Interviewer: The target is a bacterial molybdopterin oxidoreductase, with this sequence: MSDLPALDRLTCVLCPVGCELEVRRDATGELEIHGNQCDKGVPFAIEEVLHPKRNLATSVPVRGTPAKMASVRLSGPVPREFVFPILAEIAKLRPEAPVRRGQVLIADVLGTGVDVIATRTVG

The starting minibinder is: QSLAELILKVAEKKGLTFDELEKFFDILALAEEPNPDKKDIKDAAKKIPALQSAIVDAFDSVGDGDDDDDDWEKFNKKLAKNLKNILNS

A model of the two together, with the target as the first chain:
């Protein structure tokens, strides 16, 4: 019987559809994925549950507003060897106010295909 | 000094593992949530012994106003100060 509570809910980021995925484990530990509209959502959800990749989280000072900072994230996961180099690039950022939530602060950072984005509006 | 620069320097000085650094990013993401759960943040901080007291002190310094955007900003400023103290010790 697979009446265990739903374990995780994820938003698939492989395409603009943004499927809301539901992940459940059966009694043997096998994953069941629901909500995907294409085959790519299944391996995406499995990878996220079994081998969660970390996004980077930090903040940077914002110019043009007293003592404010903007929170910063990556648009998607990166290989671990890029974490320190990307963090070094973020450490150089001094965006001018206003900063909008979703604003791309660095596009395609270090050629990874991942953007550095602001996650708070400042100014 | 940006928090990002301080994280880089502290990670090098304290020899943080990638797992510890990733947990630190999880903590920063949790602290940005509108009503961050203090227990979750403190439990996660236990997994980064070199930074545990700095993280917990910064989170405790913002008091009971968990639903205020100023709390996230105060946490970041205090955390940055605590990381600077680690670098200068």
């Amino acid at each position: 019987m697979s009446d265990l509570p739903a374990l995780d809910r994820l938003t698939c980021v492989l395409c603009p559809v943004g499927c809301e995925l539901e992940v459940r484990r059966d009694a043997t530990g096998e994953l069941e994925i629901h909500g995907n509209q294409c085959d790519k959502g299944v391996p995406f959800a499995i990878e996220e549950v079994l081998h969660p990749k970390r996004n980077l989280a930090t903040s940077v000072p914002v110019r043009g507003t007293p003592a404010k900072m903007a929170s910063v994230r990556l648009s998607g996961p990166v290989p671990r060897e890029f974490v320190f180099p990307i963090l070094a690039e973020i450490a150089k950022l001094r965006p001018e106010a206003p900063v909008r939530r979703g604003q791309v602060l660095i596009a395609d950072v270090l050629g990874t295909g991942v953007d550095v984005i602001a996650t708070r509006t400042v100014g | 000094q940006s928090l990002a620069e301080l994280i880089l320097k502290v990670a090098e000085k304290k020899g943080l593992t990638f797992d510890e650094l990733e947990k630190f990013f999880d903590i920063l993401a949790l602290a940005e949530e509108p009503n961050p759960d203090k227990k979750d943040i403190k439990d996660a901080a236990k997994k980064i012994p070199a930074l545990q007291s700095a993280i917990v002190d910064a989170f405790d310094s913002v008091g009971d106003g968990d639903d205020d955007d100023d709390d996230w900003e105060k946490f970041n400023k205090k955390l940055a100060k605590n990381l600077k103290n680690i670098l200068n010790s």

Designer: All structures and outcomes here are computed predictions, with no experiment to confirm them.

Interviewer: The first candidate mutates the binder's leucine 3 to methionine, alanine 29 to glutamate and alanine 80 to methionine. Is it predicted to bind worse than the start?

Designer: No, better, so it becomes the reference, the design to build on. Ala29 only grazed the target's Ala57 and Arg73; Glu29 rests against both and forms a salt bridge with the arginine. The methionines make only faint contact. The new charge pair is a plausible cause, though the mutations aren't tested separately.

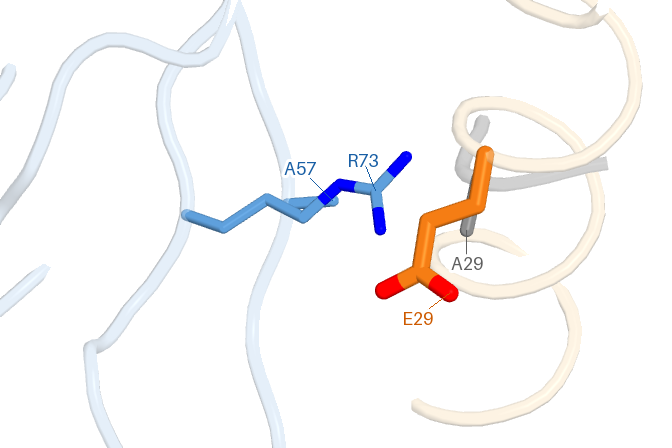
Alanine 29 to glutamate beside the target's Ala57 and Arg73, with the old side chain gray, the new one orange and target residues blue. Dashes in these pictures mark polar contacts in a single prediction; the description keeps to bonds found in a majority of the models.

Interviewer: Would predicted binding be better or worse after methionine 3 to leucine and leucine 28 to isoleucine?

Designer: Worse, apparently. Leu3 stays at the fringe, as Met3 did, while Ile28 sits closer against the target's Ala57. The contacts don't explain the decline.

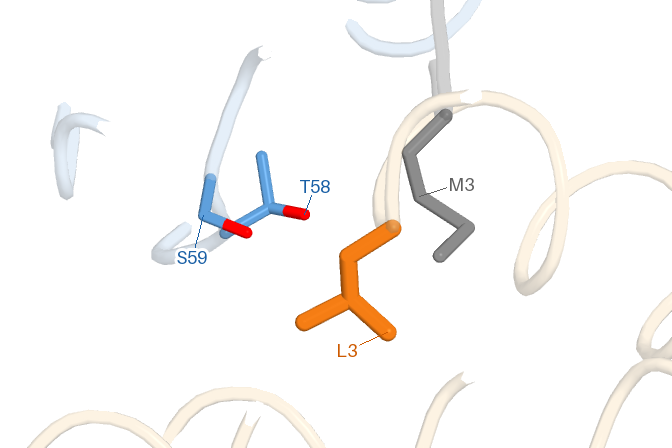
Methionine 3 to leucine, with the target's Thr58 and Ser59.

Interviewer: Take isoleucine 7 to arginine, alanine 11 to arginine and glutamate 73 to glutamine. Which is expected to bind more tightly, candidate or reference?

Designer: The reference, by far; the candidate can't be placed reliably. Ile7 and Ala11 lay near the target's Leu87 and Phe84, greasy surroundings that probably suit arginine poorly. Glutamine also lacks the charge that paired Glu73 with the target's Lys68.

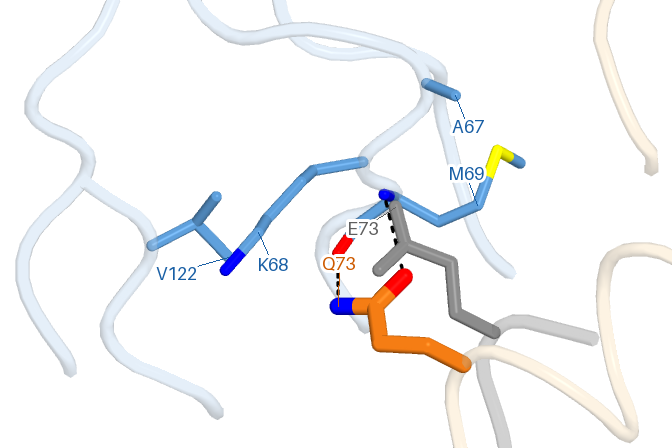
Glutamate 73 to glutamine, with the target's Ala67, Lys68 and Met69.

Interviewer: With leucine 28 to histidine and tryptophan 72 to phenylalanine, is predicted binding worse?

Designer: No, it's comparable, and the reference stays. Where Leu28 made light contact, His28 hydrogen-bonds to the target's Thr58 backbone and Ser71. The smaller Phe72 keeps the target's Ser71 and Arg120 but loses Ser59, Met69 and Ala70. Gain and loss may cancel.

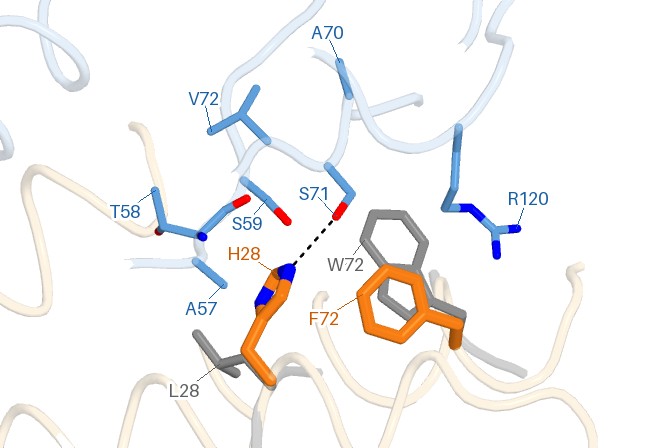
Tryptophan 72 to phenylalanine and leucine 28 to histidine, with the target's Thr58, Ser59, Ser71 and Arg120.

Interviewer: Should binding improve or suffer after glutamate 32 to aspartate and tryptophan 72 to proline?

Designer: It's predicted to suffer badly. The shorter Asp32 still pairs with target arginines but loses hydrogen bonds to the target's Ser71 and Thr119. Pro72 gives up nearly all of tryptophan's broad contact, and proline may also disturb the helix.

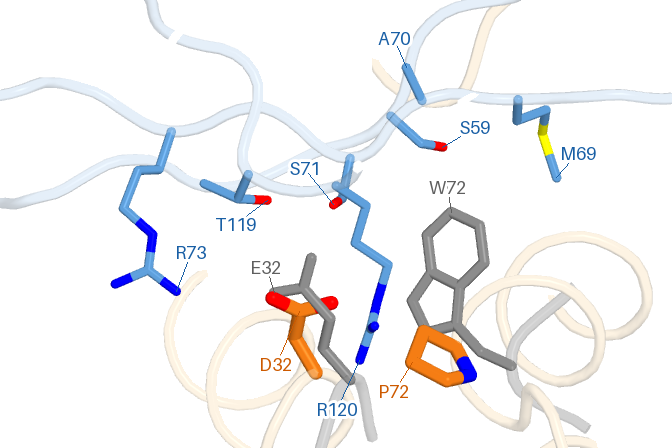
Glutamate 32 to aspartate and tryptophan 72 to proline, with the target's Ser71, Arg73, Thr119 and Arg120.

Interviewer: Which does the prediction favor, the reference or serine 2 to alanine, alanine 4 to glycine and phenylalanine 18 to asparagine?

Designer: The reference, by a wide margin. Residue 2 shifts from the target's Pro61 to Ala91. Gly4 keeps a backbone hydrogen bond but loses the target's Ile90 and Ala91, and Asn18 loses its Val83 and Phe84. Reduced hydrophobic contact probably contributes.

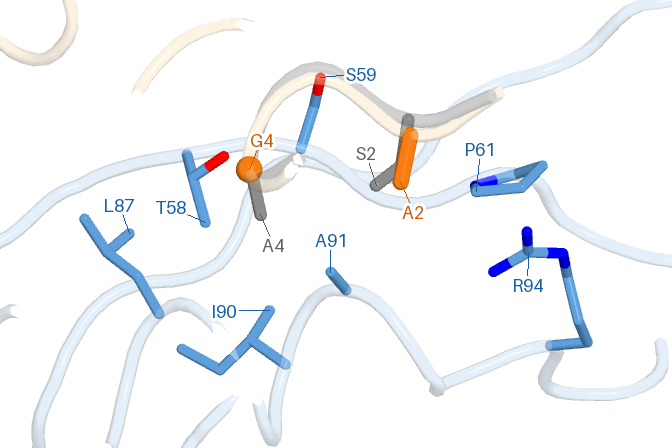
Alanine 4 to glycine and serine 2 to alanine, with the target's Pro61, Ile90 and Ala91.

Interviewer: Is a candidate with serine 2 to threonine, methionine 3 to leucine and glutamate 29 to alanine expected to bind worse?

Designer: Yes, worse. Thr2 keeps the target's Pro61 and Leu3 settles against its Thr58, but Ala29 loses the salt bridge to its Arg73. That fits a useful role for glutamate, although Leu3 also appeared in an earlier weaker candidate.

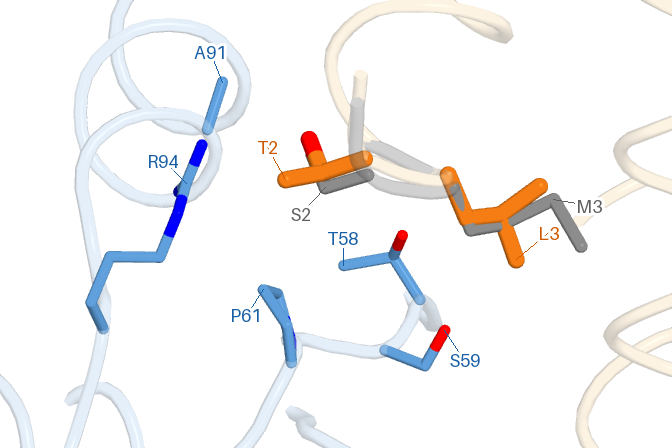
Serine 2 to threonine and methionine 3 to leucine, with the target's Thr58, Ser59 and Pro61.

Interviewer: Better or worse in the prediction after serine 2 to leucine and lysine 77 to isoleucine?

Designer: Worse. Leu2 adds contact with the target's Ala91 and Arg94. However, Lys77 donated a hydrogen bond to the target's Ala67 backbone, which isoleucine's side chain cannot do, and that may outweigh the gain.

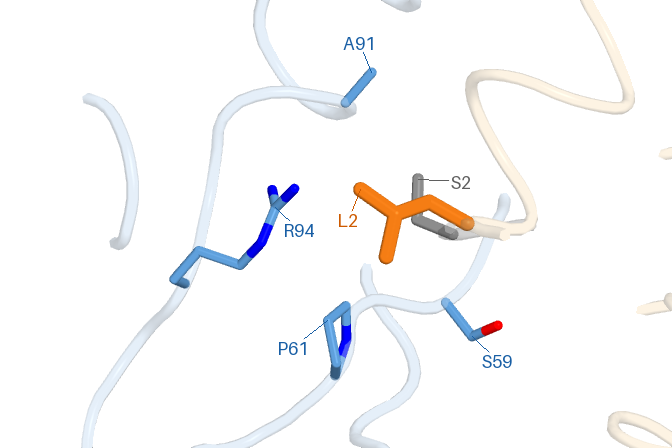
Serine 2 to leucine, with the target's Pro61, Ala91 and Arg94.

Interviewer: Compare alanine 4 to threonine plus aspartate 69 to asparagine with the reference. Which is modelled as tighter?

Designer: The reference. Thr4 trades the target's Ile90 for Leu87, and the binder's Leu8 and Phe25 lose some contacts, perhaps because the branched side chain shifts the fit. Asn69 replaces a salt bridge to the target's Arg120 with a hydrogen bond.

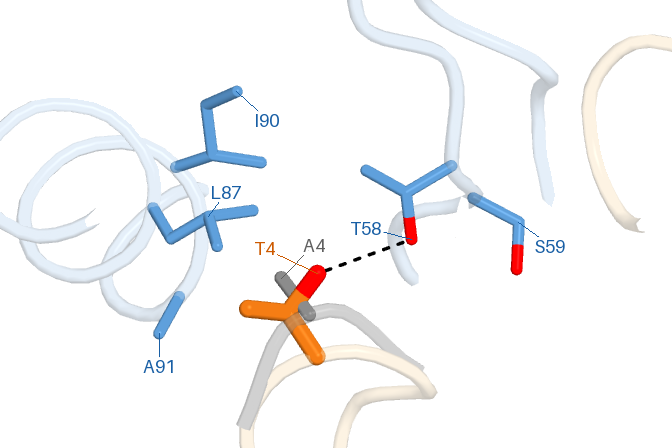
Alanine 4 to threonine, with the target's Thr58, Leu87, Ile90 and Ala91.

Interviewer: Do isoleucine 7 to asparagine, phenylalanine 25 to leucine and aspartate 69 to tyrosine weaken predicted binding?

Designer: Yes, greatly. Phe25 spanned the target's Asn55, Leu56, Ala57, Val83 and Leu87; leucine reaches only Leu56 and Leu87. Asn7 and Tyr69 add hydrogen bonds, which apparently can't offset that smaller footprint and the lost salt bridge to the target's Arg120.

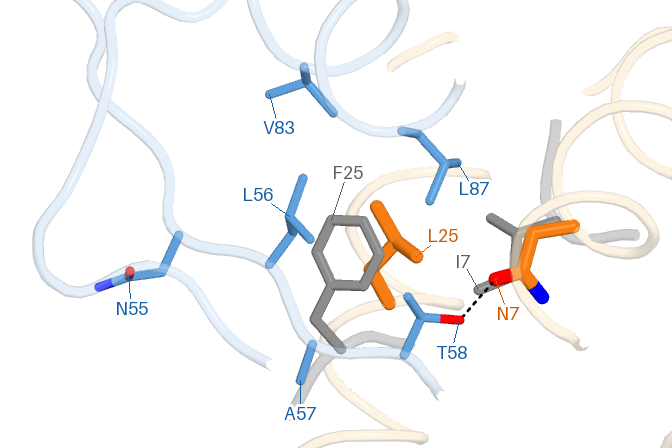
Phenylalanine 25 to leucine and isoleucine 7 to asparagine, with the target's Leu56, Thr58, Val83 and Leu87.

Interviewer: Would you expect better or worse binding after isoleucine 7 to valine, leucine 21 to alanine and phenylalanine 25 to leucine?

Designer: Far worse, with no dependable binding position predicted. All three side chains shrink, including Leu21, which lay against the target's Phe84. Together they probably leave the hydrophobic face underfilled.

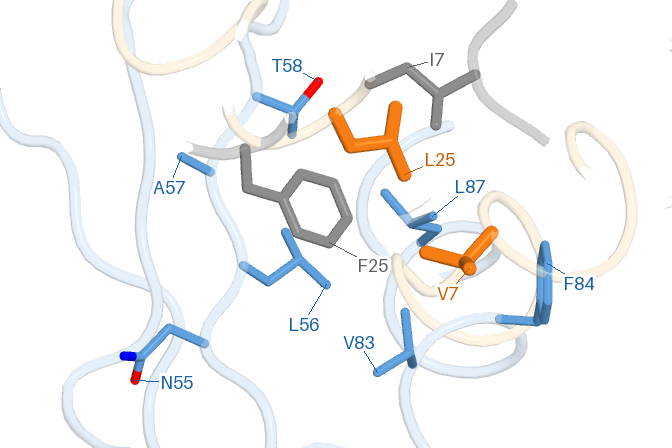
Phenylalanine 25 to leucine and isoleucine 7 to valine, overlaid on the reference's pose, with the target's Leu56, Val83, Phe84 and Leu87.

Interviewer: Between the reference and alanine 4 to arginine with glutamate 29 to glutamine, which should bind more tightly?

Designer: The reference, by a long way; the candidate's predicted placement is uncertain. Ala4 tucked against the target's Ile90 and Ala91, where arginine probably lacks room. Neutral Gln29 also can't form a salt bridge with the target's Arg73.

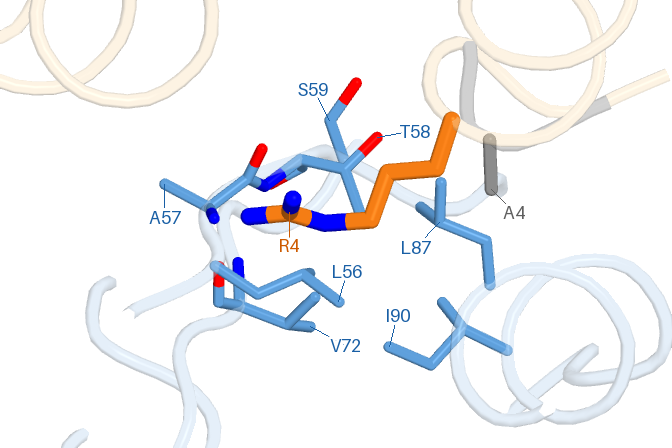
Alanine 4 to arginine, overlaid on the reference's pose, with the target's Thr58, Leu87 and Ile90.

Interviewer: Is serine 2 to alanine with glutamate 29 to phenylalanine worse in the prediction?

Designer: Yes, much worse. Phe29 still contacts the target's Ala57 and Arg73, but without the salt bridge, suggesting that bulk can't replace charge here. Ala2 again leaves the target's Pro61 and may share the blame.

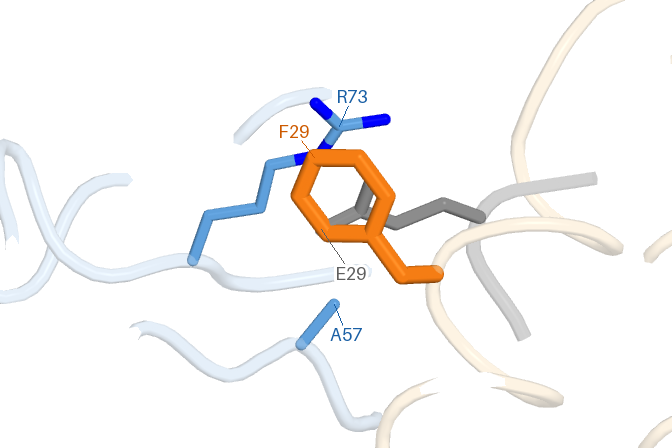
Glutamate 29 to phenylalanine, with the target's Ala57 and Arg73.

Interviewer: Does expected binding rise or fall with glutamate 22 to tryptophan, phenylalanine 25 to tyrosine and glutamate 32 to alanine?

Designer: It falls sharply, and no trustworthy complex emerges. The binder gives up the acids that paired with the target's Arg54 and, from position 32, Arg73. Tyrosine also brings a hydroxyl into largely hydrophobic surroundings. Any of these could be responsible.

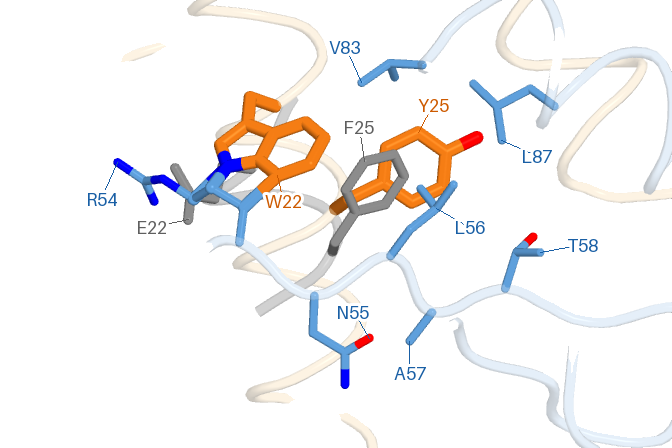
Phenylalanine 25 to tyrosine and glutamate 22 to tryptophan, with the target's Arg54, Leu56, Val83 and Leu87.

Interviewer: Which is predicted to hold tighter, the reference or aspartate 19 to serine, leucine 21 to phenylalanine and lysine 77 to valine?

Designer: The reference, by a large margin. Phe21 adds contact with the target's Leu87, but Ser19 loses a salt bridge to its Arg54 and Val77 loses the hydrogen bond to its Ala67. The binder's Ala4 also loses its backbone hydrogen bond, so the larger ring may be displacing the first helix.

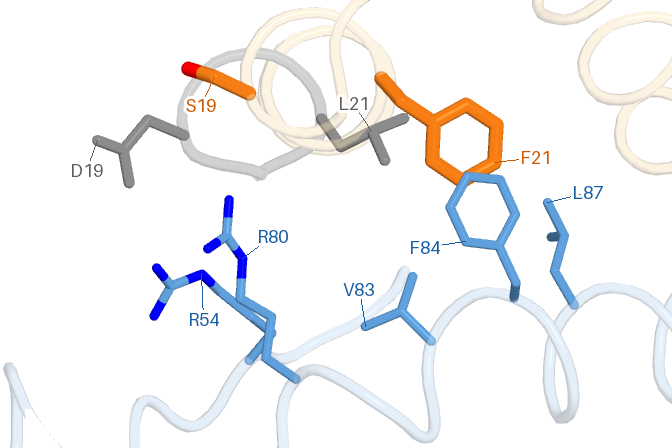
Leucine 21 to phenylalanine and aspartate 19 to serine, with the target's Arg54, Phe84 and Leu87.

Interviewer: Is glutamate 5 to tyrosine with glutamate 73 to aspartate predicted to bind worse?

Designer: No, better, and it becomes the new reference. Tyr5, like Glu5, only brushes the target's Ala91. The shorter Asp73 keeps the salt bridge to the target's Lys68 and adds a hydrogen bond to its Met69 backbone, while the binder's Asp70 also pairs with that lysine. This polar network may explain the gain, though tyrosine could contribute.

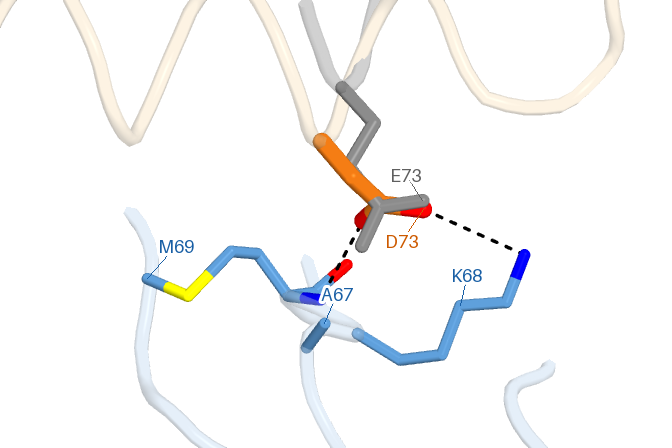
Glutamate 73 to aspartate, with the target's Ala67, Lys68 and Met69.

Interviewer: Would modelled binding be better or worse after serine 2 to alanine, leucine 21 to asparagine and glutamate 32 to alanine?

Designer: Much worse. In the new reference, Glu32 hydrogen-bonds to the target's Ser71 and pairs with its Arg120; alanine manages only a backbone hydrogen bond to that arginine. Asn21 still meets the target's Phe84, but a polar amide probably suits it less. Residue 2 stays peripheral.

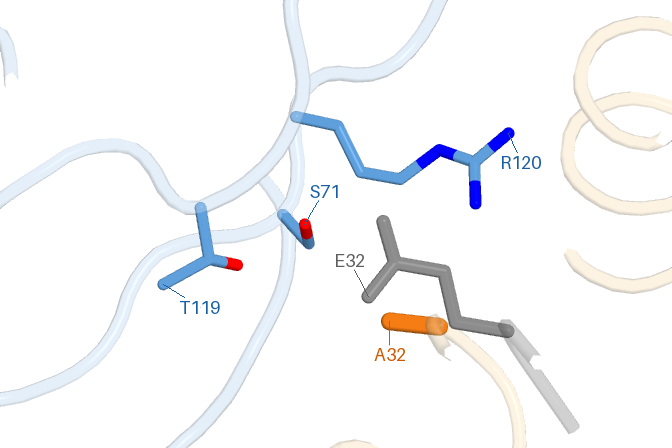
Glutamate 32 to alanine, with the target's Ser71, Thr119 and Arg120.

Interviewer: Set aspartate 70 to glutamate and tryptophan 72 to phenylalanine against the reference. Which is expected to be tighter?

Designer: The reference. Glu70 loses the salt bridge to the target's Lys68. Phe72 loses the target's Ser59 and, lacking tryptophan's ring NH, the hydrogen bond to its Met69 backbone. Phenylalanine was tolerated earlier alongside His28, so its cost may depend on context.

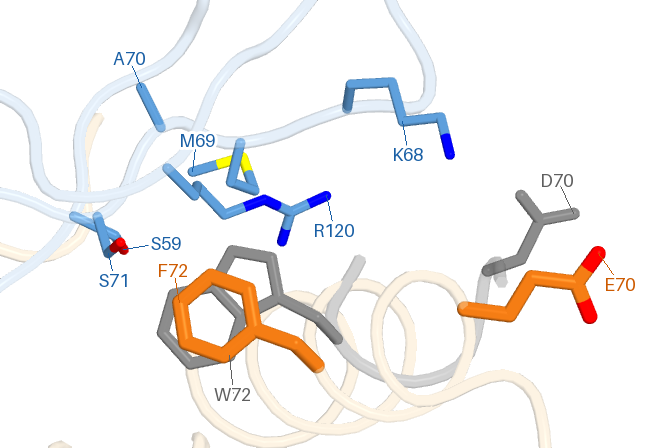
Tryptophan 72 to phenylalanine and aspartate 70 to glutamate, with the target's Ser59, Lys68, Met69 and Arg120.

Interviewer: Is predicted binding worse with leucine 8 to valine and aspartate 73 to serine?

Designer: Yes, worse. Val8 keeps the target's Phe84 but exchanges Ala88 for Leu87. Ser73 preserves the hydrogen bond to the target's Met69 backbone yet loses the salt bridge to its Lys68, hinting that charge matters too.

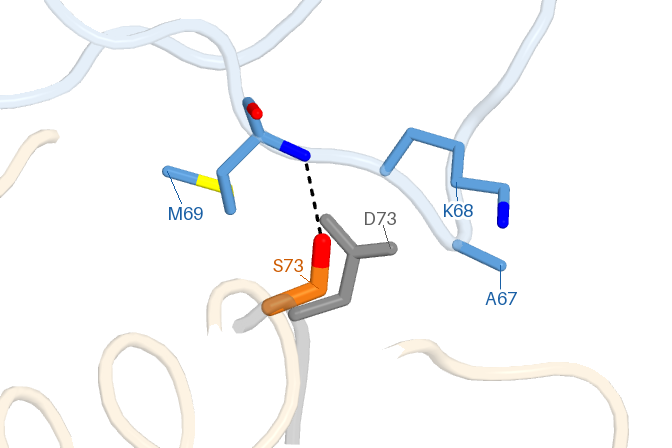
Aspartate 73 to serine, with the target's Ala67, Lys68 and Met69.

Interviewer: Which design comes out best overall?

Designer: The one combining leucine 3 to methionine, glutamate 5 to tyrosine, alanine 29 to glutamate, glutamate 73 to aspartate and alanine 80 to methionine. It is predicted to bind far better than the start, with a confidently modelled interface. Its sequence is: QSMAYLILKVAEKKGLTFDELEKFFDILELAEEPNPDKKDIKDAAKKIPALQSAIVDAFDSVGDGDDDDDDWDKFNKKLMKNLKNILNS

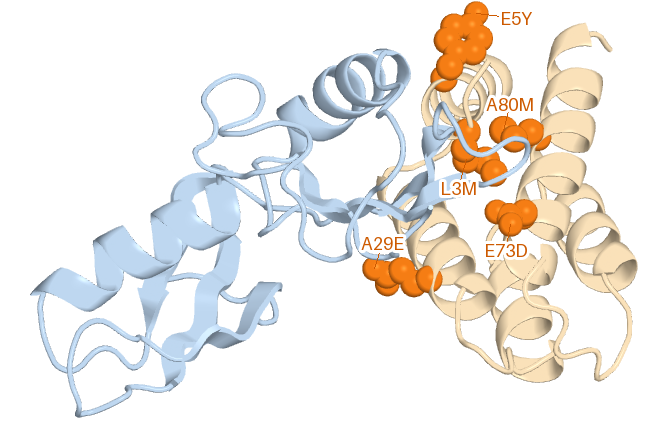
The final complex, with the target pale blue, the binder pale orange and side chains that differ from the start as orange spheres.

Interviewer: What does this target want from a binder?

Designer: The predictions favor a closely fitted hydrophobic face against the target's helix from Val83 to Ala91. On the binder, that means small alanines at 4 and 11, aliphatic Ile7, Leu8 and Leu21, and aromatic Phe18 and Phe25, the latter also covering the target's Leu56 and Ala57.

They also favor acids facing the target's basic residues: Glu29 for Arg73, Glu32 for Arg120, and Asp70 and Asp73 for Lys68. The binder's Trp72 supplies a broad ring against the target's strand around Met69 and Ser71, supported by Asn76 hydrogen-bonding to the target's Ser59.

Because mutations came in groups, individual roles remain inferences. Still, the predictions argue against shrinking the hydrophobic face, putting arginine or other polar groups into it, neutralizing those acids, or replacing the binder's Lys77 with a nonpolar residue.